The target is 6-pyruvoyl tetrahydropterin synthase from Candidatus Altarchaeales.

Target sequence, whose residues are written without a prefix: MHYVEILSDFSTSHFLESEYIHGHNFKINAKFYGNLDKGGMLIDFYKAKDALDKICAQFDHKVMLPLSAENGKDNATTATNKISVQEKNYEISNDDIVFIPIRATTAEYVAEHITNQLKEKFKTQNLKISVELEENYDSSATFFE

Starting antibody Fv, with heavy (H:) and light (L:) chains each numbered sequentially: VH: QVQLQESGPGLVKPSETLSLTCTVSGFSISSGIWHWVRQAPGKGLEWLGVIFSNGRTKYNTPFTSRLTISVDTSKNQFSLKLSSVTAADTAVYYCARENNAPFDHWGQGTLVTVSS VL: EIVLTQSPDFQSVTPKEKVTITCRASQSVSKELHWYQQKPDQSPKLLIKHASTLLSGIPSRFSGSGSGTDFTLTINSLEAEDAATYYCQQTFEVKVTFGQGTKLEIK

Co-folded model of the target and the binder:
């Protein structure tokens, strides 16, 4: 069994539980495991890099929020989302936010979410995928399928 | 709030280079994914290419040898250059922002005519 | 390349009637299929994203459904202002493609 490793990165901000807003420069490592084809290739490197870069661009220069934090559809004319953490209030333009269908914007949940997006993109190729997010130079979270 | 506006010459001679600029206001170009799309008179939409926030580009297959998309972050603009144009390149050219996959903001479009 | 084929190419319809437009993809695009409305001399306007999610500000008479290869845009009670050309778009691959368009006219 062989694997291909694709690297990318993004810079993002988030709120976790009762913490104030803070940011990370994430490095992302996606590994694709499987068998070689007739030409000796596991996966098209350019297609894998394209998919990963597109996913990373969704988060880059954004504030990540759980989808549950989005204002309702009946507030669709509101250009901002309001967030209160302890004594601080934030009002953030919706264009600067990425809403993610996860319970919290932890590195673990984000890694799992990205893995699921890659699995959908490559589901016909019978690959196993693992995603590692390094949120700082001394810590990371990995999701294995 | 987010607005895109195409600008450039409306008339280009055959064999020359078509050059357009999209000016983005209300949003940082560094934070987005930016596309060019064209529409020949009476025809459908044709995707030309994309530039990502990291500067990487991808072009539609027929245009890979003629098309360049670039970004100027200091002006909050991205640009299209299409070389060696013919009458077949006559179209309305749109710039667009990708947001979570679909294109949620489009420029007004600019007609470029290729004629002697 | 993922080819999107819309049906019908043209349709002349009476106000208040239900209109159905289909989009068929040459391979699965999961739910990465979006619908646009384009009126004459205007840029396209996003109506529905990810097959079925209606954009804010779009009338509730518009709806979308489907997954994989077969997708439908429905206008439940057609209004005169809905006369336009409608396009489907896939973003499953980075190389984006559009359907050929469906033109709706009011009788």
């Amino acid at each position: 069994m062989h694997y291909v490793e694709i690297l990318s990165d993004f810079s993002t901000s988030h709120f976790l539980e009762s913490e104030y807003i803070h940011g990370h420069n994430f490095k992302i490592n996606a590994k694709f495991y499987g068998n070689l084809d007739k030409g000796g290739m596991l996966i098209d490197f350019y297609k894998a890099k394209d998919a990963l870069d597109k996913i990373c661009a969704q988060f880059d220069h954004k504030v990540m929020l759980p989808l549950s934090a989005e204002n309702g559809k009946d507030n669709a004319t509101t250009a901002t989302n309001k967030i209160s953490v302890q004594e601080k209030n934030y009002e953030i333009s919706n264009d600067d936010i990425v809403f993610i269908p996860i319970r919290a914007t932890t590195a673990e949940y984000v890694a799992e979410h990205i893995t699921n997006q890659l699995k959908e993109k490559f589901k016909t190729q019978n690959l196993k995928i693992s995603v590692e997010l390094e949120e700082n130079y001394d810590s990371s979270a990995t999701f294995f399928e | 709030q987010v607005q895109l506006q195409e600008s450039g010459p409306g008339l280009v001679k055959p064999s020359e280079t078509l050059s357009l600029t999209c000016t983005v206001s209300g949003f940082s170009i560094s934070s987005g994914i930016w596309h060019w799309v064209r529409q020949a008179p009476g025809k459908g939409l044709e995707w030309l290419g994309v530039i990502f926030s990291n500067g990487r580009t991808k072009y539609n297959t027929p245009f890979t040898s003629r098309l360049t998309i670039s970004v100027d972050t200091s002006k909050n603009q991205f640009s299209l250059k299409l070389s060696s144009v013919t009458a077949a390149d006559t179209a309305v050219y749109y710039c667009a922002r990708e947001n979570n996959a679909p294109f949620d903001h489009w420029g007004q479009g600019t007609l470029v005519t290729v004629s002697s | 390349e993922i080819v999107l084929t819309q049906s019908p190419d043209f349709q002349s319809v009476t106000p208040k009637e239900k209109v159905t437009i289909t989009c068929r993809a040459s391979q699965s695009v999961s739910k990465e299929l979006h619908w646009y409305q384009q009126k004459p001399d205007q840029s396209p306007k996003l109506l529905i994203k990810h097959a079925s999610t209606l954009l804010s500000g779009i009338p509730s008479r518009f709806s979308g459904s489907g997954s994989g290869t077969d997708f439908t845009l429905t206008i439940n009670s057609l209004e005169a202002e809905d006369a336009a050309t409608y396009y489907c778009q896939q973003t499953f691959e980075v190389k984006v493609t559009f359907g050929q368009g469906t033109k709706l006219e009011i009788k």

All structures and binding effects described here are computed predictions, not experimental measurements.

## Mutant 1

With L:Phe92Tyr + L:Val94Lys, the modelled interface deteriorates sharply. In the starting design, which serves as the baseline, L:Phe92 rests against Glu120 and Lys121 and hydrogen-bonds to Lys121 through its backbone, while L:Val94 lies against Asp50. The mutant cannot be placed reliably. Although lysine might in principle pair with Asp50, these positions may prefer nonpolar side chains; the two effects cannot be separated.

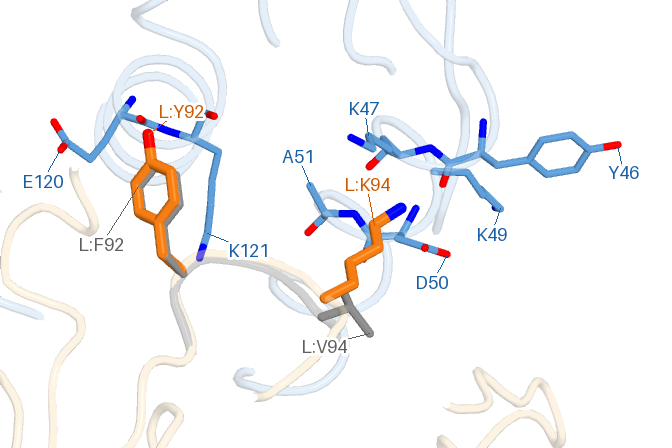
L:Phe92Tyr + L:Val94Lys overlaid on the baseline pose, with old side chains gray, new ones orange, and target residues, including Asp50, Glu120 and Lys121, blue. The close-ups each come from a single predicted structure, whose polar contacts are dashed; only those that persist from model to model count as bonds in the text.

## Mutant 2

H:Arg56Tyr causes a large deterioration in the modelled interface. The arginine, in CDR-H2, forms salt bridges with both Asp50 and Asp53. Neutral tyrosine can reproduce neither, which probably explains why no dependable binding pose emerges.

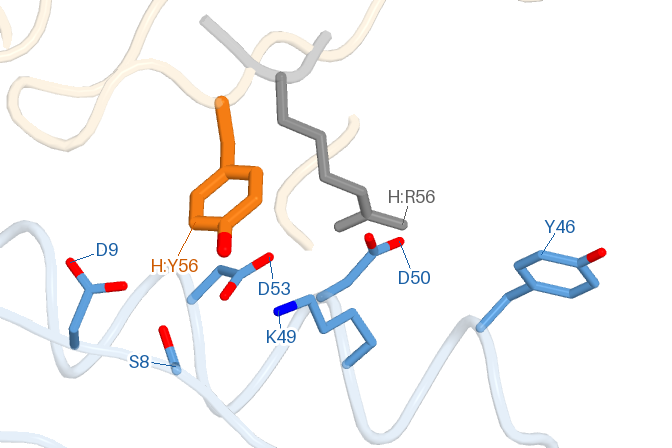
H:Arg56Tyr beside target Tyr46, Lys49, Asp50 and Asp53.

## Mutant 3

Under H:Phe52Asn + H:Ser53Tyr + L:Ser30His + L:Phe92Lys, the modelled interface deteriorates severely. In the baseline, H:Phe52 leans on Lys54, H:Ser53 grazes Asp60, L:Ser30 hydrogen-bonds to Glu120, and L:Phe92 meets Glu120 and Lys121. Removing two contacting aromatic rings is a plausible cause, but the mutant's placement is uncertain and no single substitution can be blamed.

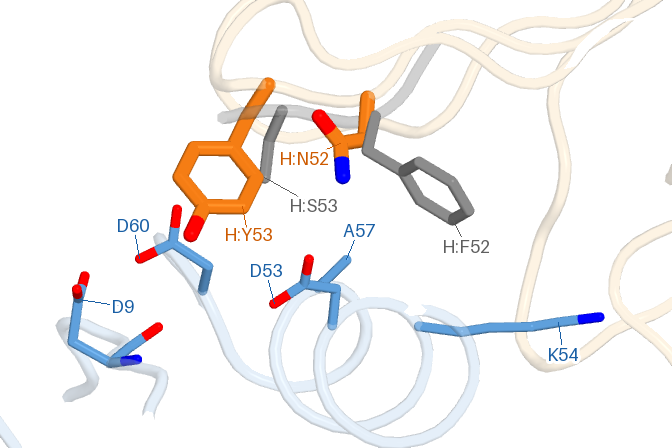
H:Phe52Asn + H:Ser53Tyr overlaid on the baseline pose near target Lys54, Ala57 and Asp60.

## Mutant 4

The charge reversal H:Glu98Lys makes the modelled interface deteriorate greatly. The original CDR-H3 glutamate forms a salt bridge with Lys54. Lysine would turn that attraction into repulsion, a likely reason that the mutant finds no convincing pose.

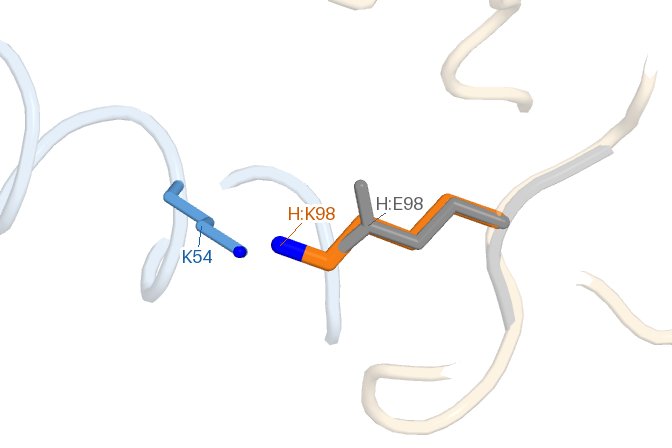
H:Glu98Lys overlaid on the baseline pose beside target Lys54.

## Mutant 5

H:Ser31Ala + L:Ser30Leu leaves the modelled interface essentially unchanged, and the baseline is kept. Alanine contacts His61 as serine does. Leucine gives up the hydrogen bond to Glu120 but still lies against it, suggesting that this bond is dispensable or that its loss is compensated.

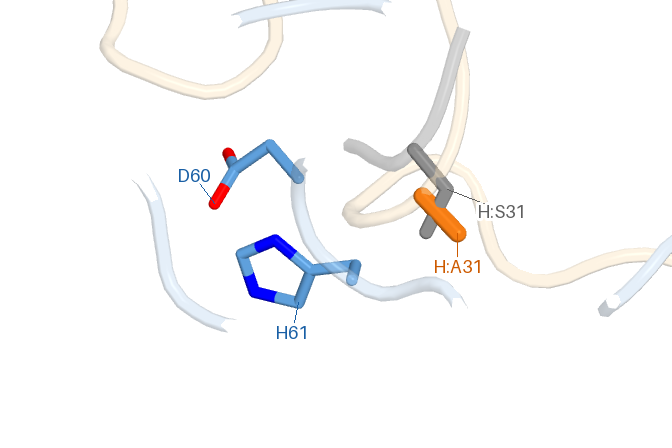
H:Ser31Ala next to target Asp60 and His61.

## Mutant 6

With H:Arg56Leu, the modelled interface deteriorates steeply. Leucine offers a hydrocarbon surface but no charge to bridge Asp50 and Asp53, and the complex is no longer well defined. Together with the tyrosine result, this suggests that packing cannot replace charge pairing here.

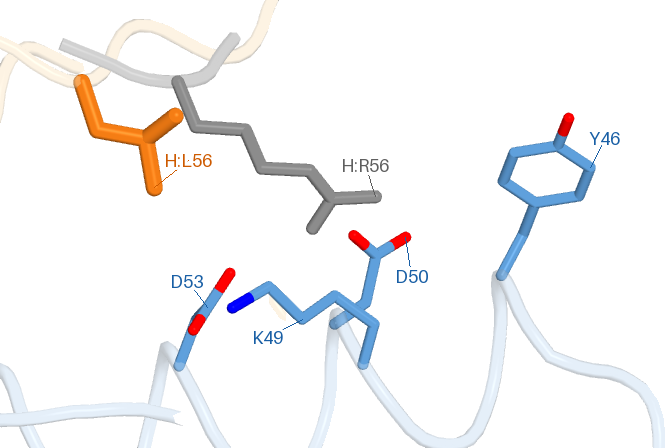
H:Arg56Leu among target Lys49, Asp50 and Asp53.

## Mutant 7

After H:Ile33Thr + H:Arg56Tyr, the modelled interface deteriorates. The isoleucine that touches Ala57 becomes smaller and more polar, and the arginine serving Asp50 and Asp53 is again removed. The setback is milder than with H:Arg56Tyr alone, but without a trustworthy pose the contacts cannot explain why.

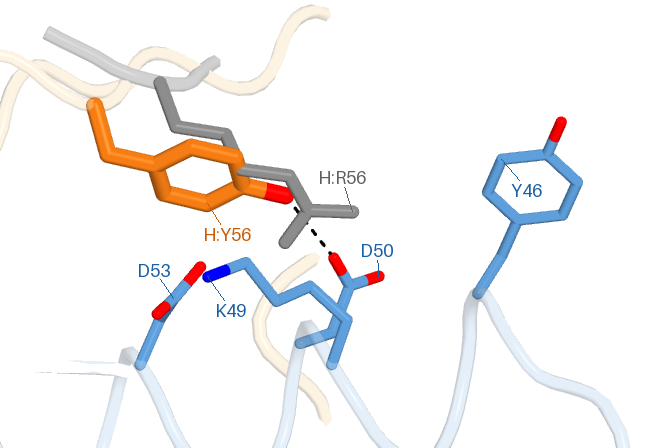
H:Arg56Tyr with target Tyr46, Lys49, Asp50 and Asp53.

## Mutant 8

With H:Ser30Asn + L:Lys95Glu, the modelled interface improves, and this mutant becomes the baseline. H:Ser30 only brushes Asp60 and His61, and the asparagine only brushes His61. Neither lysine nor glutamate at L:95 holds a persistent contact with the target. Direct contacts therefore do not account for the gain.

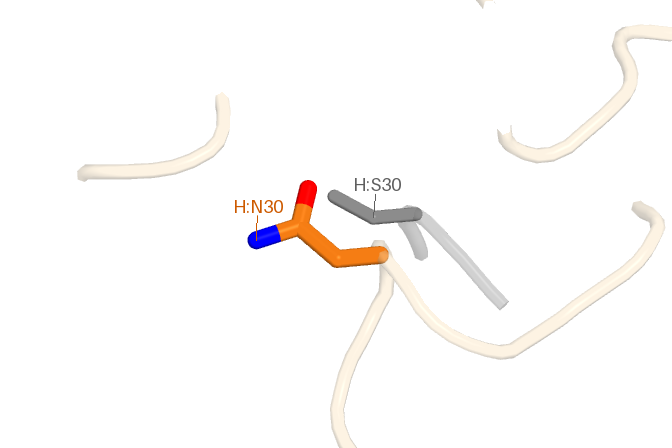
H:Ser30Asn, with no target residue near enough to be drawn.

## Mutant 9

H:Glu98Arg + H:Asn100Arg brings a severe deterioration of the modelled interface. H:Asn100 has no stable partner in the baseline, whereas H:Glu98 pairs with Lys54. No reliable pose results. Placing a positive charge opposite Lys54 is again the likely problem, although the second arginine may contribute.

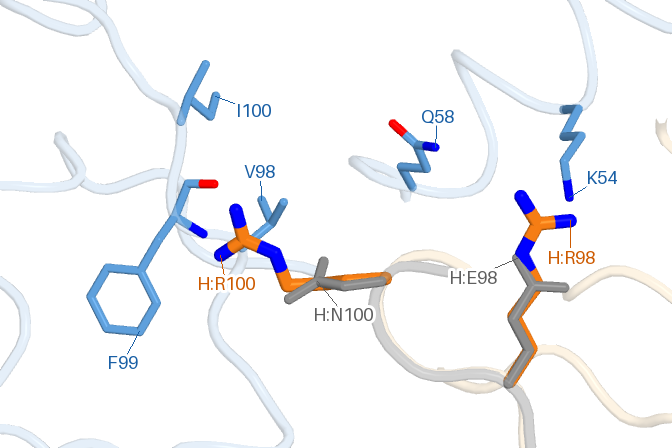
H:Glu98Arg + H:Asn100Arg overlaid on the baseline pose near target Lys54 and Gln58.

## Mutant 10

When H:Asn54Asp + H:Lys58Arg + L:Ser30Arg + L:Leu55Phe is introduced, the modelled interface deteriorates sharply. Beforehand, H:Lys58 forms a salt bridge with Asp50 and L:Ser30 hydrogen-bonds to Glu120; the other two residues lack lasting contacts. The bulkier arginines may fit poorly, or the added aspartate may suit CDR-H2's acidic surroundings badly, but the mutant's orientation is too uncertain to tell.

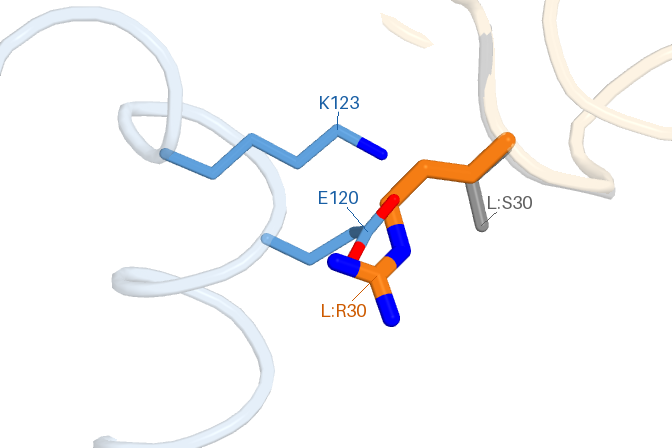
L:Ser30Arg overlaid on the baseline pose near target Glu120 and Lys123.

## Mutant 11

H:Phe52Tyr + L:Phe92Glu makes the modelled interface deteriorate. H:Phe52 contacts Ala57 in the current baseline, and tyrosine does the same. L:Glu92 keeps the backbone hydrogen bond to Lys121 and adds a salt bridge, but loses the ring's packing against Glu120 and Lys121. Elsewhere, H:Ser31 gains a hydrogen bond to the His61 backbone, while H:Arg56 loses its bridge to Asp50 and L:Ser30 its packing against Glu120. The new polar contacts apparently fail to repay these losses.

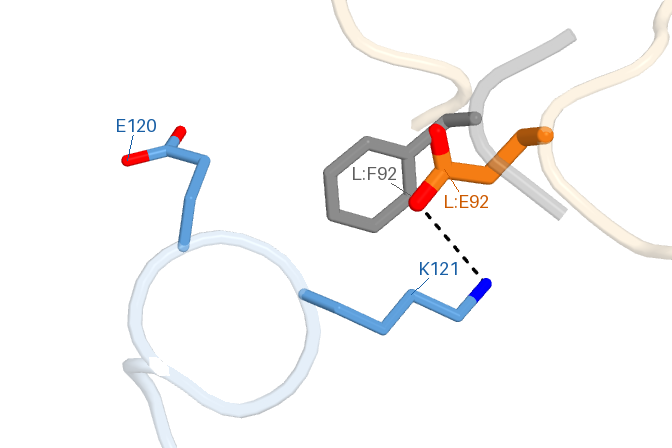
L:Phe92Glu beside target Glu120 and Lys121.

## Mutant 12

H:Ser31Val improves the modelled interface and is carried into the baseline. Serine lies against His61 alone, whereas the branched, nonpolar valine also reaches Lys62. H:Asn99 gains hydrogen bonds to Lys62 and the Asp95 backbone. Meanwhile, H:Phe52 shifts its contact from Ala57 to Asp53, against which H:Arg56 stops packing. The benefit probably combines broader local contact with these adjustments.

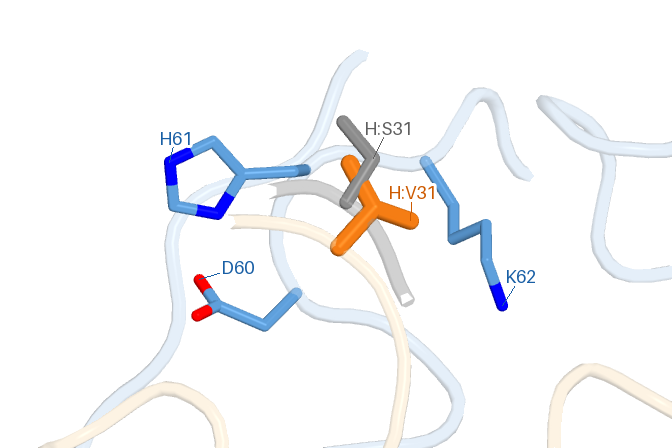
H:Ser31Val alongside target Asp60, His61 and Lys62.

## Mutant 13

With L:Glu32Tyr, the modelled interface deteriorates greatly. This CDR-L1 glutamate has no consistent contact with the target, and the mutant has no credible pose, so the contacts leave the result unexplained.

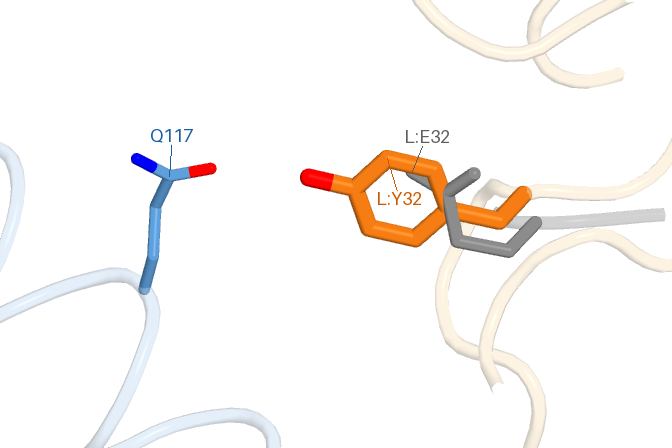
L:Glu32Tyr near target Gln117.

## Mutant 14

Under H:Ile33Leu + H:Ser53Asn + H:Ala101Asp + L:Glu32Tyr, the modelled interface improves, and all four substitutions enter the baseline. H:Asn53 preserves the hydrogen bond that serine makes to Asp60 and adds packing against Ala57. H:Leu33 only skims Ala57 and Lys54, where isoleucine rests on Ala57, and H:101 still has no steady partner. L:Tyr32 now lies against Glu120 and hydrogen-bonds to it. H:Asn54 gains a hydrogen bond to Asp53, while H:Asn100 trades hydrogen bonds with Lys62 and the Ile97 backbone for contact with Gln58.

Because L:Glu32Tyr alone is strongly unfavorable, its effect appears to depend on the accompanying substitutions. None of the four can be credited separately.

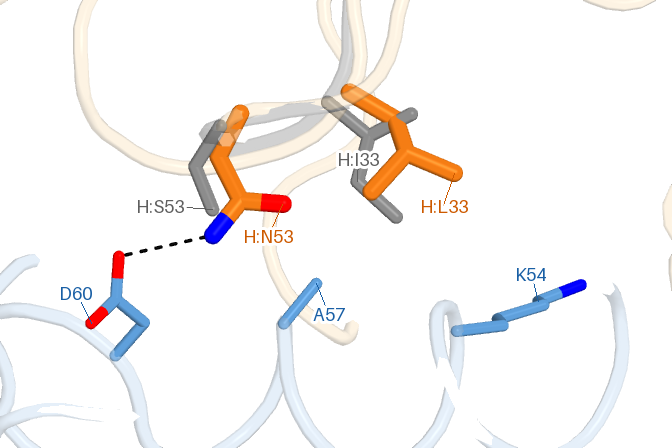
H:Ile33Leu + H:Ser53Asn near target Lys54, Ala57 and Asp60.

## Mutant 15

After H:Val31Ile + H:Asn54Lys, the modelled interface holds about level, so the baseline stands. Isoleucine meets His61 as valine does. H:Lys54 exchanges the hydrogen bond to Asp53 for a salt bridge with Asp9 and a hydrogen bond to its backbone, while H:Arg56 loses contact with Lys49. Gains and losses seem to cancel.

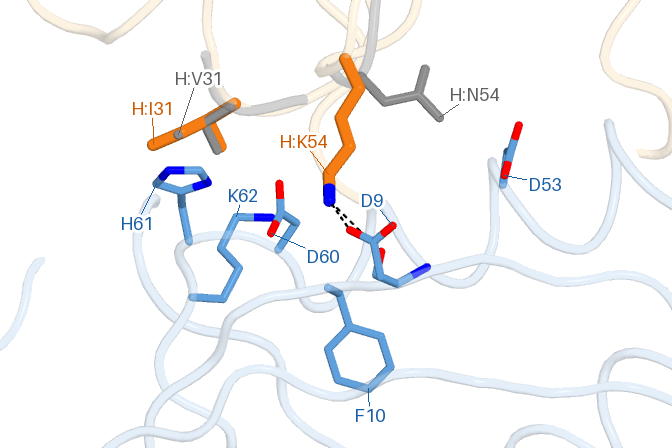
H:Val31Ile + H:Asn54Lys with target Asp9, Asp53 and His61.

## The resulting design

Mutant 14 is the best design overall, with a modelled interface greatly improved over the start. It carries H:Ser30Asn + H:Ser31Val + H:Ile33Leu + H:Ser53Asn + H:Ala101Asp + L:Glu32Tyr + L:Lys95Glu, and its interface is predicted with confidence.

Final sequence: VH: QVQLQESGPGLVKPSETLSLTCTVSGFSINVGLWHWVRQAPGKGLEWLGVIFNNGRTKYNTPFTSRLTISVDTSKNQFSLKLSSVTAADTAVYYCARENNDPFDHWGQGTLVTVSS VL: EIVLTQSPDFQSVTPKEKVTITCRASQSVSKYLHWYQQKPDQSPKLLIKHASTLLSGIPSRFSGSGSGTDFTLTINSLEAEDAATYYCQQTFEVEVTFGQGTKLEIK

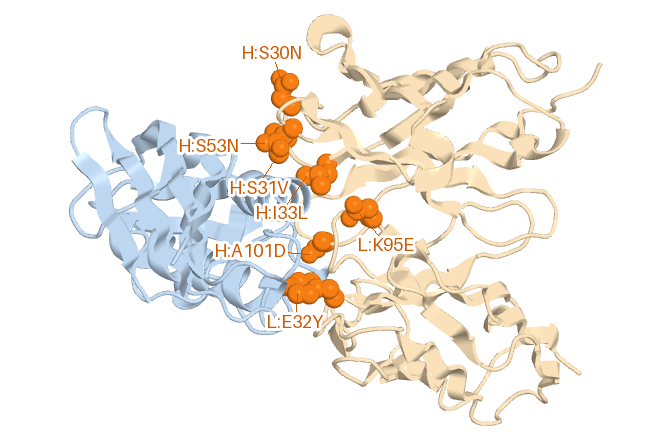
The final complex, with the target pale blue, the binder pale orange, and side chains that differ from the start as orange spheres.

The predictions favor a binder that complements the target's charged helical surface. Positive H:Arg56 pairs with Asp50 and Asp53, H:Lys58 with Asp50, and negative H:Glu98 with Lys54. Further salt bridges join H:Arg97 to Asp95 and L:Glu93 to Lys47, although neither position is varied here.

Around these pairs, the favored side chains are aromatic at H:52, against Asp53 and Lys54, and at L:92, against Lys121. Compact nonpolar residues suit H:31, against His61, and L:94, against Asp50 and Lys54. Asparagines at H:53, H:54, H:99 and H:100 supply hydrogen bonds, while L:Ser30 and L:Tyr32 engage Glu120, the tyrosine being favored only with its accompanying substitutions.

The predictions argue most clearly against uncharged replacements for H:Arg56 and positive charge at H:98. Replacing L:Phe92 also looks risky, though that evidence comes only from combined substitutions. A new salt bridge is not expected to help reliably when established contacts are lost in exchange.